The target was a DUF465 domain-containing protein from Hyphomicrobiales.

Target sequence: MSIPHELSLEFPESWGAIEQLMLFDAVFCDLATAYQEINRRIFRIETLEEPAEPDVLADLKRHRSQLKNEIAAAIAATRCAVA

Starting nanobody (VHH), numbered sequentially along the chain: QVQLVESGGGLVQTGGSLRLSCAASGRTSSIKAVGWFRQAPGKEREFVSSIESLTDFTFYANSVKGRFTISRDNAKNTVYLQMNSLKAEDTAVYYCAARLAILPGSLLPEDYDYWGQGTQVTVSS

Here is the predicted structure of the unmutated complex.
Amino acid sequence: MSIPHELSLEFPESWGAIEQLMLFDAVFCDLATAYQEINRRIFRIETLEEPAEPDVLADLKRHRSQLKNEIAAAIAATRCAVA
Amino acid sequence: QVQLVESGGGLVQTGGSLRLSCAASGRTSSIKAVGWFRQAPGKEREFVSSIESLTDFTFYANSVKGRFTISRDNAKNTVYLQMNSLKAEDTAVYYCAARLAILPGSLLPEDYDYWGQGTQVTVSS
């Protein structure tokens, strides 16, 4: 069973860059870990394995989106430096 | 080793404002979130607000949304809690706390590793 919104699904064409950043950039590794933790918590709430109020779920989804945007910005910065 | 020192508490009338500060020192680069909790006499310590160090994303307890604002000044290693439109039920000892684990949005006191001494906030009519 695959969890939706995992990083490999959200950035399929950038997975190589993500793997490199996770190896060499501690701040990026923390960003990616935070995204994974929050995404899996959202999954547990939506599958009724963890209780949460609707506004808590909404806040978590907003935070996941911000994390995705910051991950995307880090990927774009790497491509700019390499290009 | 992280040390946290709260300040800014005091006595204020209903509808008034206070700004709490939480100054962090020691190995502050390990901090993943700073949170504010409060405890009224005879009650359990409850979550108030938190700010995530990686993203500056903020969380608020429903009882304080729209009235309290958490913010951070990285240059000073200080987190602030601006408390507006204060009510009698906001009377409590306010604690800042630091979480070292990557647990985005945790409301649980047991997920926070270091705690300040607390600062008293008293709201009178």

All structures and binding outcomes described here came from computation, and none was measured.

Round 1 made the swap I102F in CDR3 of the starting nanobody, which served as the baseline, the best design so far. I102 had packed against target D30, T33 and A34. The swap was predicted to be strongly deleterious and was dropped. The variant could not be placed on the target with confidence, so there were no new contacts to interpret. A rigid aromatic ring may have been too bulky for a helical surface that the branched isoleucine had fitted.

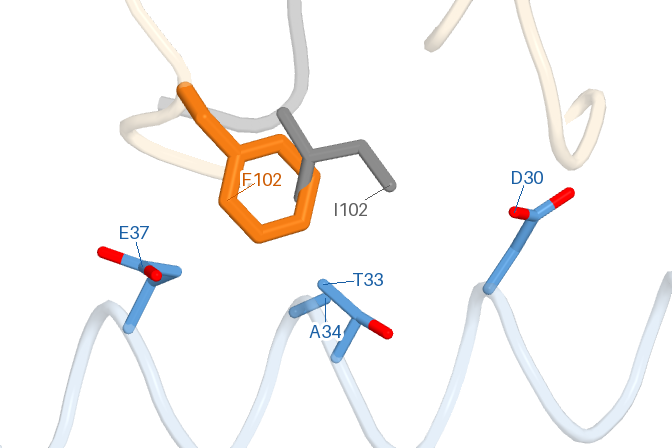
Binder swap I102F beside target D30, T33, A34 and E37, with the old side chain in gray, the new one in orange and target residues in blue. Each close-up shows one of several predicted models, with close polar atoms joined by dashes; the text goes by what most predictions agree on, which may be fewer bonds.

Round 2 tested I102F/L107R, replacing the same isoleucine along with a CDR3 leucine that had no steady contact with the target. This pair was predicted to be deleterious, and the baseline stood. Again no reliable binding geometry emerged. The setback was smaller than with I102F alone, which hinted that the arginine offset part of the cost, although no contacts were available to show how.

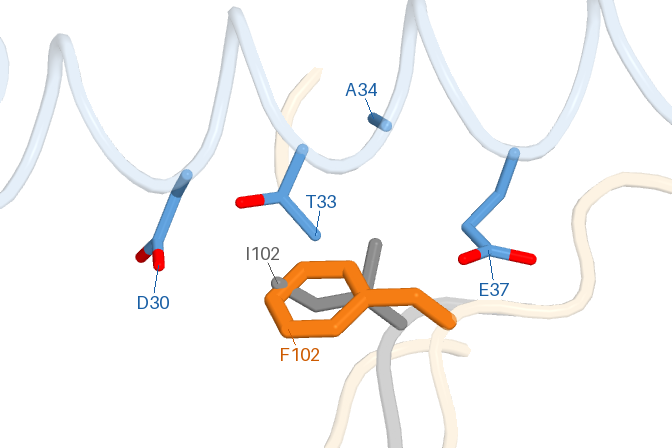
Binder swap I102F with target D30, T33, A34 and E37.

In round 3, E52S/T55S shortened two CDR2 side chains. E52 had rested against target H63, while T55 had hydrogen-bonded to H63, made a backbone hydrogen bond with Q66 and packed on L67. The prediction was strongly deleterious, and neither swap was kept. The position of the variant on the target was uncertain. Serine retains the hydroxyl of threonine but lacks its methyl group, so lost packing was a plausible cause, though the effects of the two swaps could not be separated.

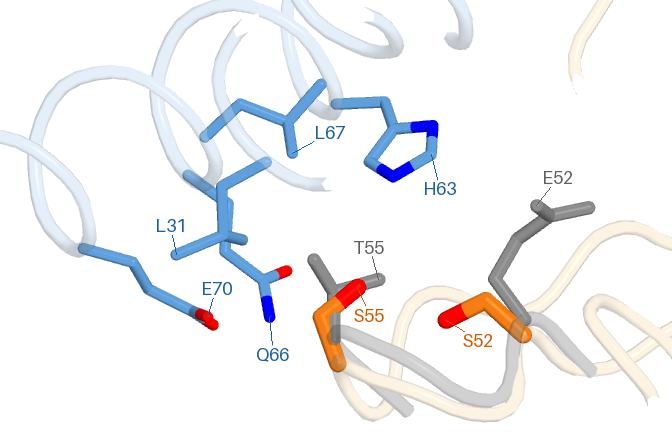
Binder swaps E52S/T55S, with the variant laid onto the baseline's pose, near target L31, H63, Q66, L67 and E70.

Round 4 combined swaps in CDR2 and CDR3 as E52S/P104Y. Besides the contact of E52 with target H63, this affected the packing of P104 on target A34 and I38. The combination was predicted to be strongly deleterious and was discarded. It gave no dependable model of the complex. Tyrosine is much larger than proline and frees the backbone that proline restrains, so it may have disturbed the loop, but E52S could also have been responsible.

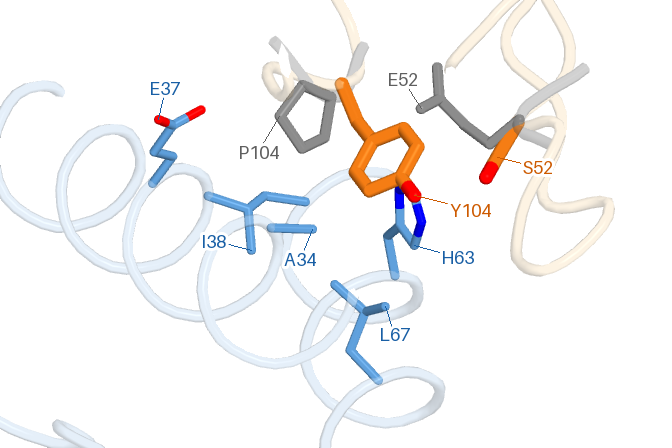
Binder swaps E52S/P104Y with target A34, E37, I38, H63 and L67.

Round 5 introduced L54R in CDR2, where the leucine had lain against target D30 and L31. A strongly deleterious effect was predicted, leaving the baseline unchanged. Although arginine could in principle pair with target D30, the variant settled into no convincing pose. The likely reading was that a long, charged side chain suited the nonpolar surface around target L31 poorly.

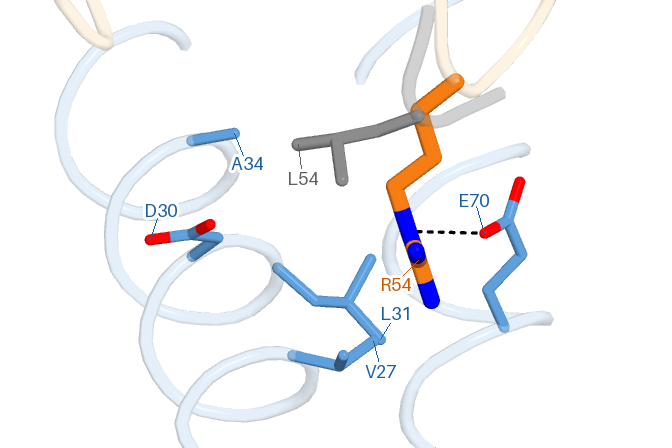
Binder swap L54R with target V27, D30, L31, A34 and E70.

Round 6 tested S53A/T55L in CDR2. S53 had no steady target contact, whereas T55 had hydrogen bonds with target H63 and Q66 and packed on L67. The pair was predicted to be beneficial and became the baseline. A53 likewise stayed clear of the target, and L55 gave up the hydrogen bonds to pack on target L67 and E70. Nearby, binder F57 moved from target R62 to L67, binder E52 left H63, and binder F59 left D59. The framework residue N62 gained a contact with target E53. Better hydrophobic coverage of target L67 probably outweighed the lost polar contacts, although an effect of S53A on loop shape could not be excluded.

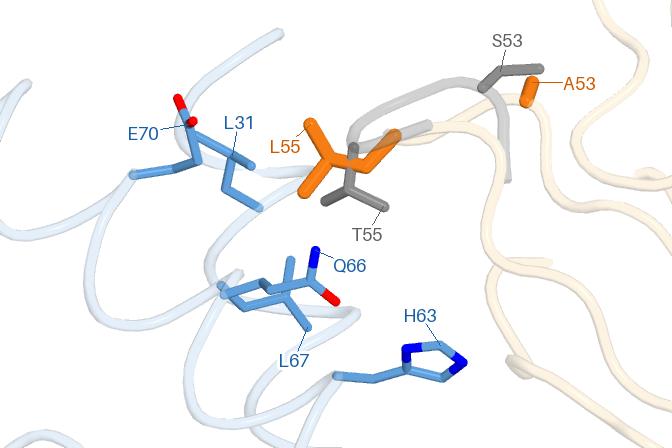
Binder swaps S53A/T55L with target L31, H63, Q66, L67 and E70.

In round 7, F57L/P104H replaced two residues with several contacts each. F57 in CDR2 had packed on target I38, H63, Q66 and L67, and P104 on target A34, E37 and I38. Together the swaps were predicted to be strongly deleterious, and they were not retained. No trustworthy arrangement of the two proteins was obtained. Leucine may have covered less of the target than the flat phenyl ring, and the polar histidine may have been a poor substitute for proline beside target A34 and I38.

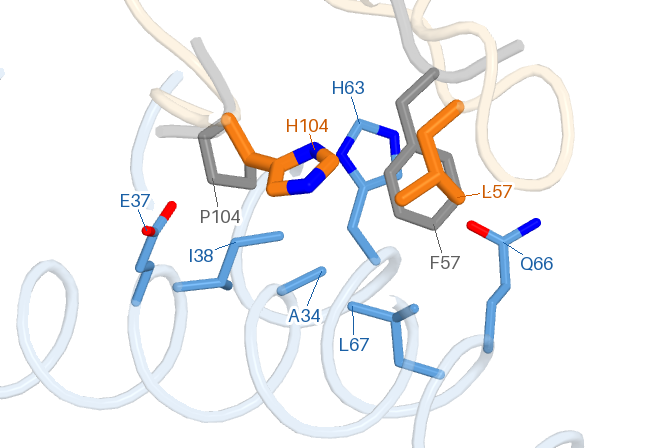
Binder swaps F57L/P104H with target A34, E37, I38, H63, Q66 and L67.

Round 8 made R99G/L107R in CDR3. R99 had no steady target contact, and L107 only grazed target R41. The outcome was predicted to be strongly deleterious, so the round 6 design remained the baseline. R107 formed salt bridges with target D55 and D59 and packed on V56, and binder L55, F59 and N62 picked up contacts with target L31, D59 and D55, respectively. However, binder K32 in CDR1 lost its salt bridge to target D30, binder I102 also left D30, and binder N62 left E53. Glycine at the base of CDR3 may have loosened the loop and let the nanobody shift. The new salt bridges were evidently not enough to compensate.

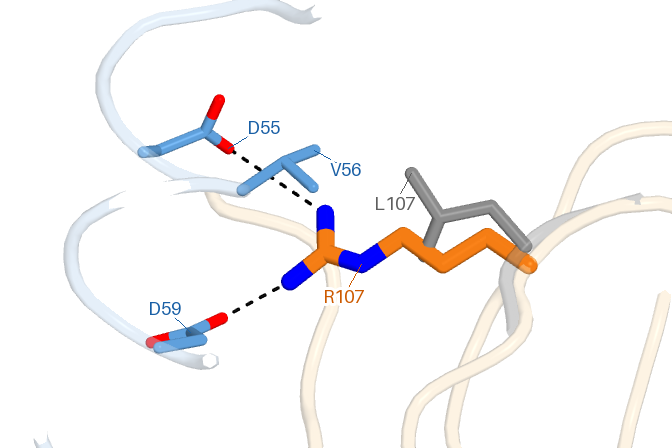
Binder swap L107R, with the old binder laid onto the new pose, beside target D55, V56 and D59.

Round 9 tested F59Y/L107R. F59 in CDR2 had packed on target L60 and H63, and L107 had only brushed target R41. This pairing was predicted to be beneficial, and both swaps were carried forward. Y59 preserved the ring's packing and added a hydrogen bond to target H63, while R107 made only marginal contact with target V56. The added hydroxyl offered the most direct explanation. A positive charge near the acidic stretch of target E53, D55 and D59 may also have helped, and the round did not distinguish the two.

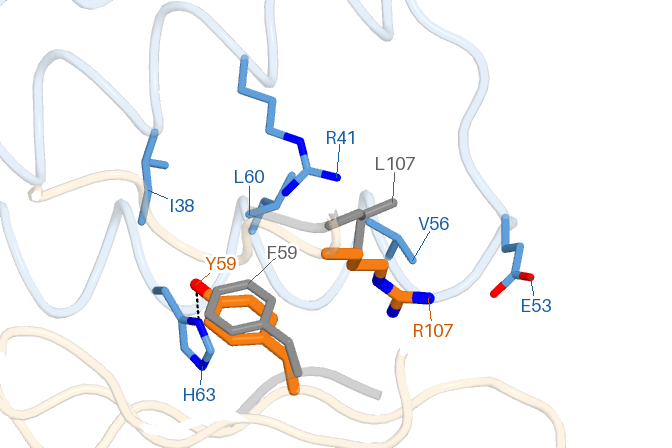
Binder swaps F59Y/L107R with target I38, R41, E53, V56, L60 and H63.

In round 10, Y59F/I102F replaced the tyrosine that packed on target L60 and hydrogen-bonded to H63, along with the isoleucine on target D30, T33 and A34. The prediction was strongly deleterious, and the baseline was kept. F59 still packed on L60 and H63 but made no hydrogen bond, and F102 reached only A34. Binder T58 gained a backbone hydrogen bond with target H63, while binder L54, N62 and P104 lost contacts with target D30, E53 and E37, respectively. A poor fit of phenylalanine at 102 agreed with round 1, so the loss could not be taken as a measure of what the tyrosine hydroxyl was worth.

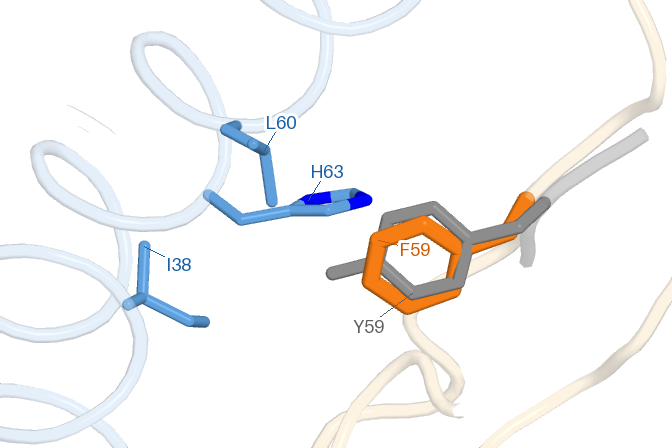
Binder swap Y59F with target I38, L60 and H63.

Round 11 trimmed two aliphatic side chains with L54V/I102A. L54 had touched target D30, L31 and L67, and I102 had touched target D30, T33 and A34. The pair was predicted to be deleterious and was set aside. V54 packed only on target A34, and A102 did little more than skim E37. Binder L55 gained target L31, but binder P104 lost A34. Shortening both residues at once probably left the target helix around D30 too thinly covered.

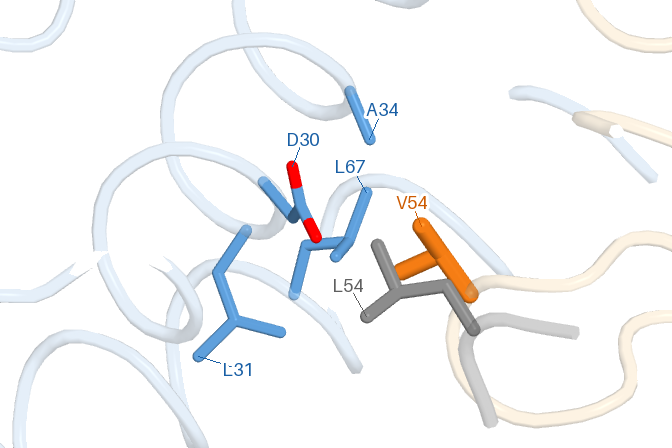
Binder swap L54V with target D30, L31, A34 and L67.

Round 12 tested F57N/L103Y. F57 had spanned target H63, Q66 and L67, whereas L103 in CDR3 had only a glancing contact with target E37. These swaps were predicted to be strongly deleterious, and neither was adopted. N57 kept only H63 and Y103 made no steady contact, although binder L55 gained packing on target L67. The small polar amide probably could not replace the broad nonpolar face of phenylalanine, but Y103 may have shared the cost.

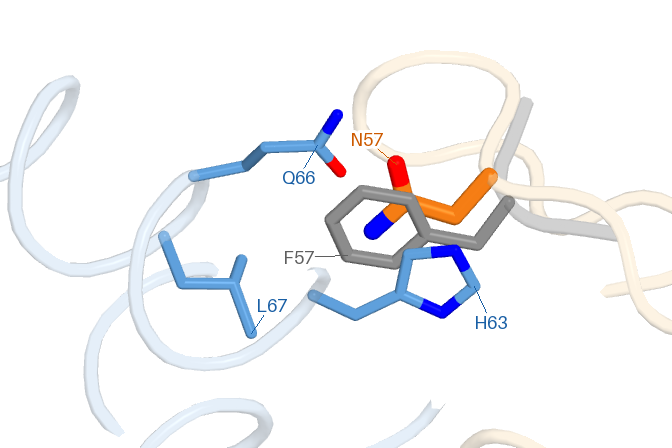
Binder swap F57N with target H63, Q66 and L67.

Round 13 made L54V alone, again replacing the leucine that touched target D30, L31 and L67. The swap was predicted to be beneficial and entered the baseline. V54 packed on target D30, L31 and A34, and its neighbor L55 gained contacts with target L31 and L67. The shorter, branched side chain appeared to let CDR2 seat more snugly across the two target helices. Because round 11 had started from the same baseline, its loss could now be attributed to I102A, at least in the presence of V54.

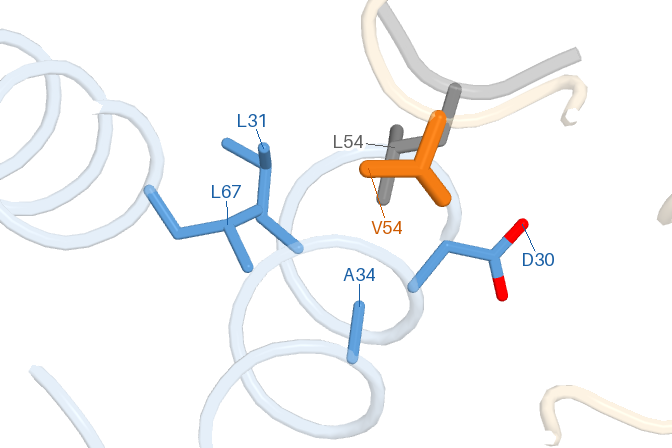
Binder swap L54V with target D30, L31, A34 and L67.

In round 14, P104R/S106Q placed longer polar side chains in CDR3. P104 had packed on target A34, E37 and I38 and formed a backbone hydrogen bond with R41, which S106 scarcely touched. A strongly deleterious result was predicted, and the baseline did not change. R104 made only slight contact with target E37, Q106 remained at the fringe of R41, and binder G105 lost its backbone hydrogen bond to R41. Proline had probably both filled the nonpolar patch and shaped the backbone for R41, and arginine beside that target residue may also have met charge repulsion.

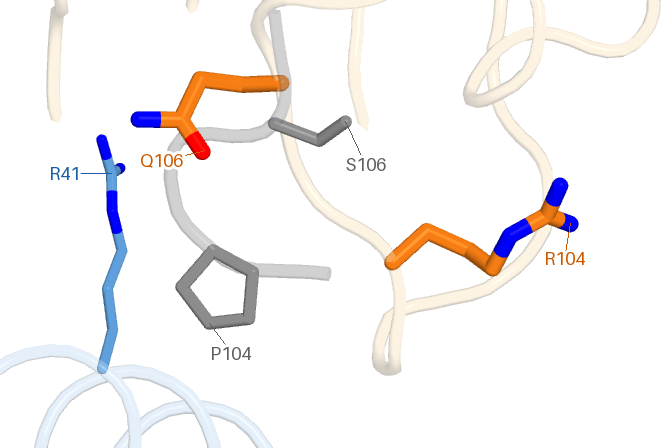
Binder swaps P104R/S106Q, with the old binder laid onto the new pose, near target R41.

Round 15 tested F57W/G105Y. F57 had packed on target H63, Q66 and L67, and G105 had hydrogen-bonded to target R41 through its backbone. The enlargement was predicted to be strongly deleterious and was rejected. W57 packed on target I38, H63 and L67 and hydrogen-bonded to Q66, which binder L55 now also touched. Y105 kept the bond to R41 and added packing on target V56, D59 and L60. However, binder V54 lost target D30 and L31, and binder Y59 lost L60. One or both large rings may have displaced neighbors whose contacts mattered more than the new ones.

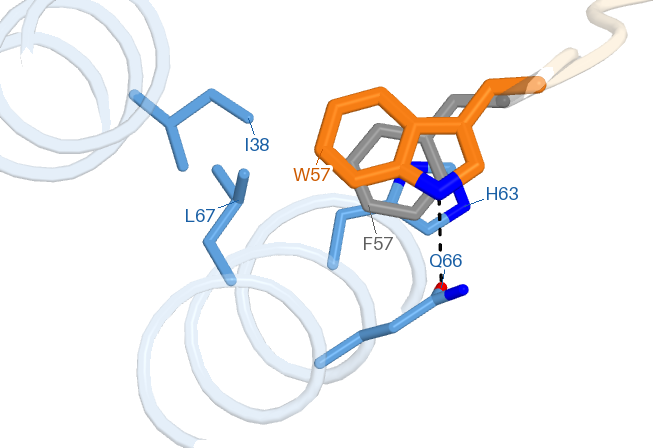
Binder swap F57W with target I38, H63, Q66 and L67.

Round 16 made L55P/F57Y in CDR2. L55 had packed on target L31, L67 and E70, and F57 on target H63, Q66 and L67. The pair was predicted to be deleterious and was not kept. P55 contacted target Q66, L67 and E70 but not L31, while Y57 left L67 to pack on R62 and H63 and hydrogen-bond to the backbone of target D59. Binder E52 regained target H63 and binder D56 made a backbone hydrogen bond with Q66, but binder V54 lost A34 and binder P104 lost its bond to R41. The loop seemed to have traded hydrophobic packing for less useful polar contacts.

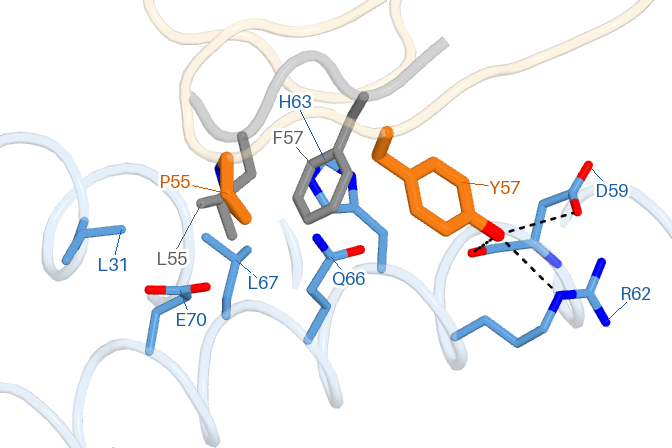
Binder swaps L55P/F57Y with target L31, D59, R62, H63, Q66, L67 and E70.

The best design overall was that of round 13, which carried S53A/L54V/T55L/F59Y/L107R. It was predicted to bind far better than the starting nanobody, and its interface was modelled with confidence.

Final sequence: QVQLVESGGGLVQTGGSLRLSCAASGRTSSIKAVGWFRQAPGKEREFVSSIEAVLDFTYYANSVKGRFTISRDNAKNTVYLQMNSLKAEDTAVYYCAARLAILPGSRLPEDYDYWGQGTQVTVSS

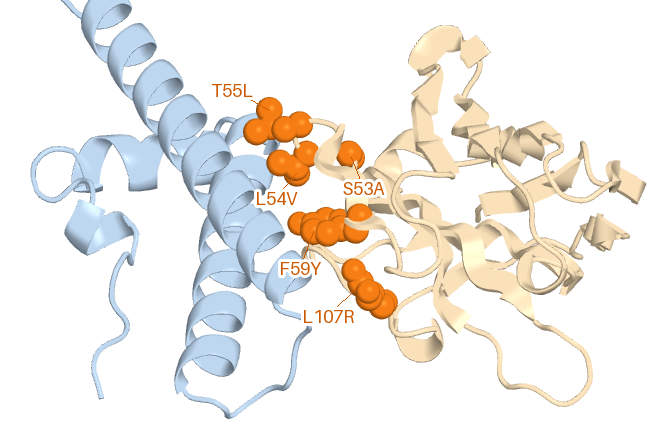
The whole final complex, with the target in pale blue, the binder in pale orange and the side chains that differ from the start as orange spheres.

Against this target, the predictions favored closely fitted nonpolar side chains on a helical surface, flanked by polar contacts. In CDR2 they favored a compact valine at 54 on target D30, L31 and A34, a leucine at 55 on target L31, L67 and E70, and a phenylalanine at 57 across target H63, Q66 and L67. Tyrosine at 59 added packing on target L60 and a hydrogen bond to H63. In CDR3 they favored isoleucine at 102 on target D30, T33 and A34, and proline at 104 on target A34, E37 and I38, with the backbone of binder P104 and G105 bonding to target R41. Binder K32 and K65 supplied salt bridges to target D30 and to target D55 and D59, respectively, though neither lysine was varied. The separate contributions of binder A53 and R107 remained unresolved.

The clearest things for a binder to avoid were arginine at 54 and either phenylalanine or alanine at 102. Every variant that replaced binder E52, F57 or P104 also fared worse, as did those carrying P55, G99 or Y105, although each of these came with a second swap. New salt bridges and extra aromatic contacts were not predicted to help when existing contacts around target D30 and L31 were lost.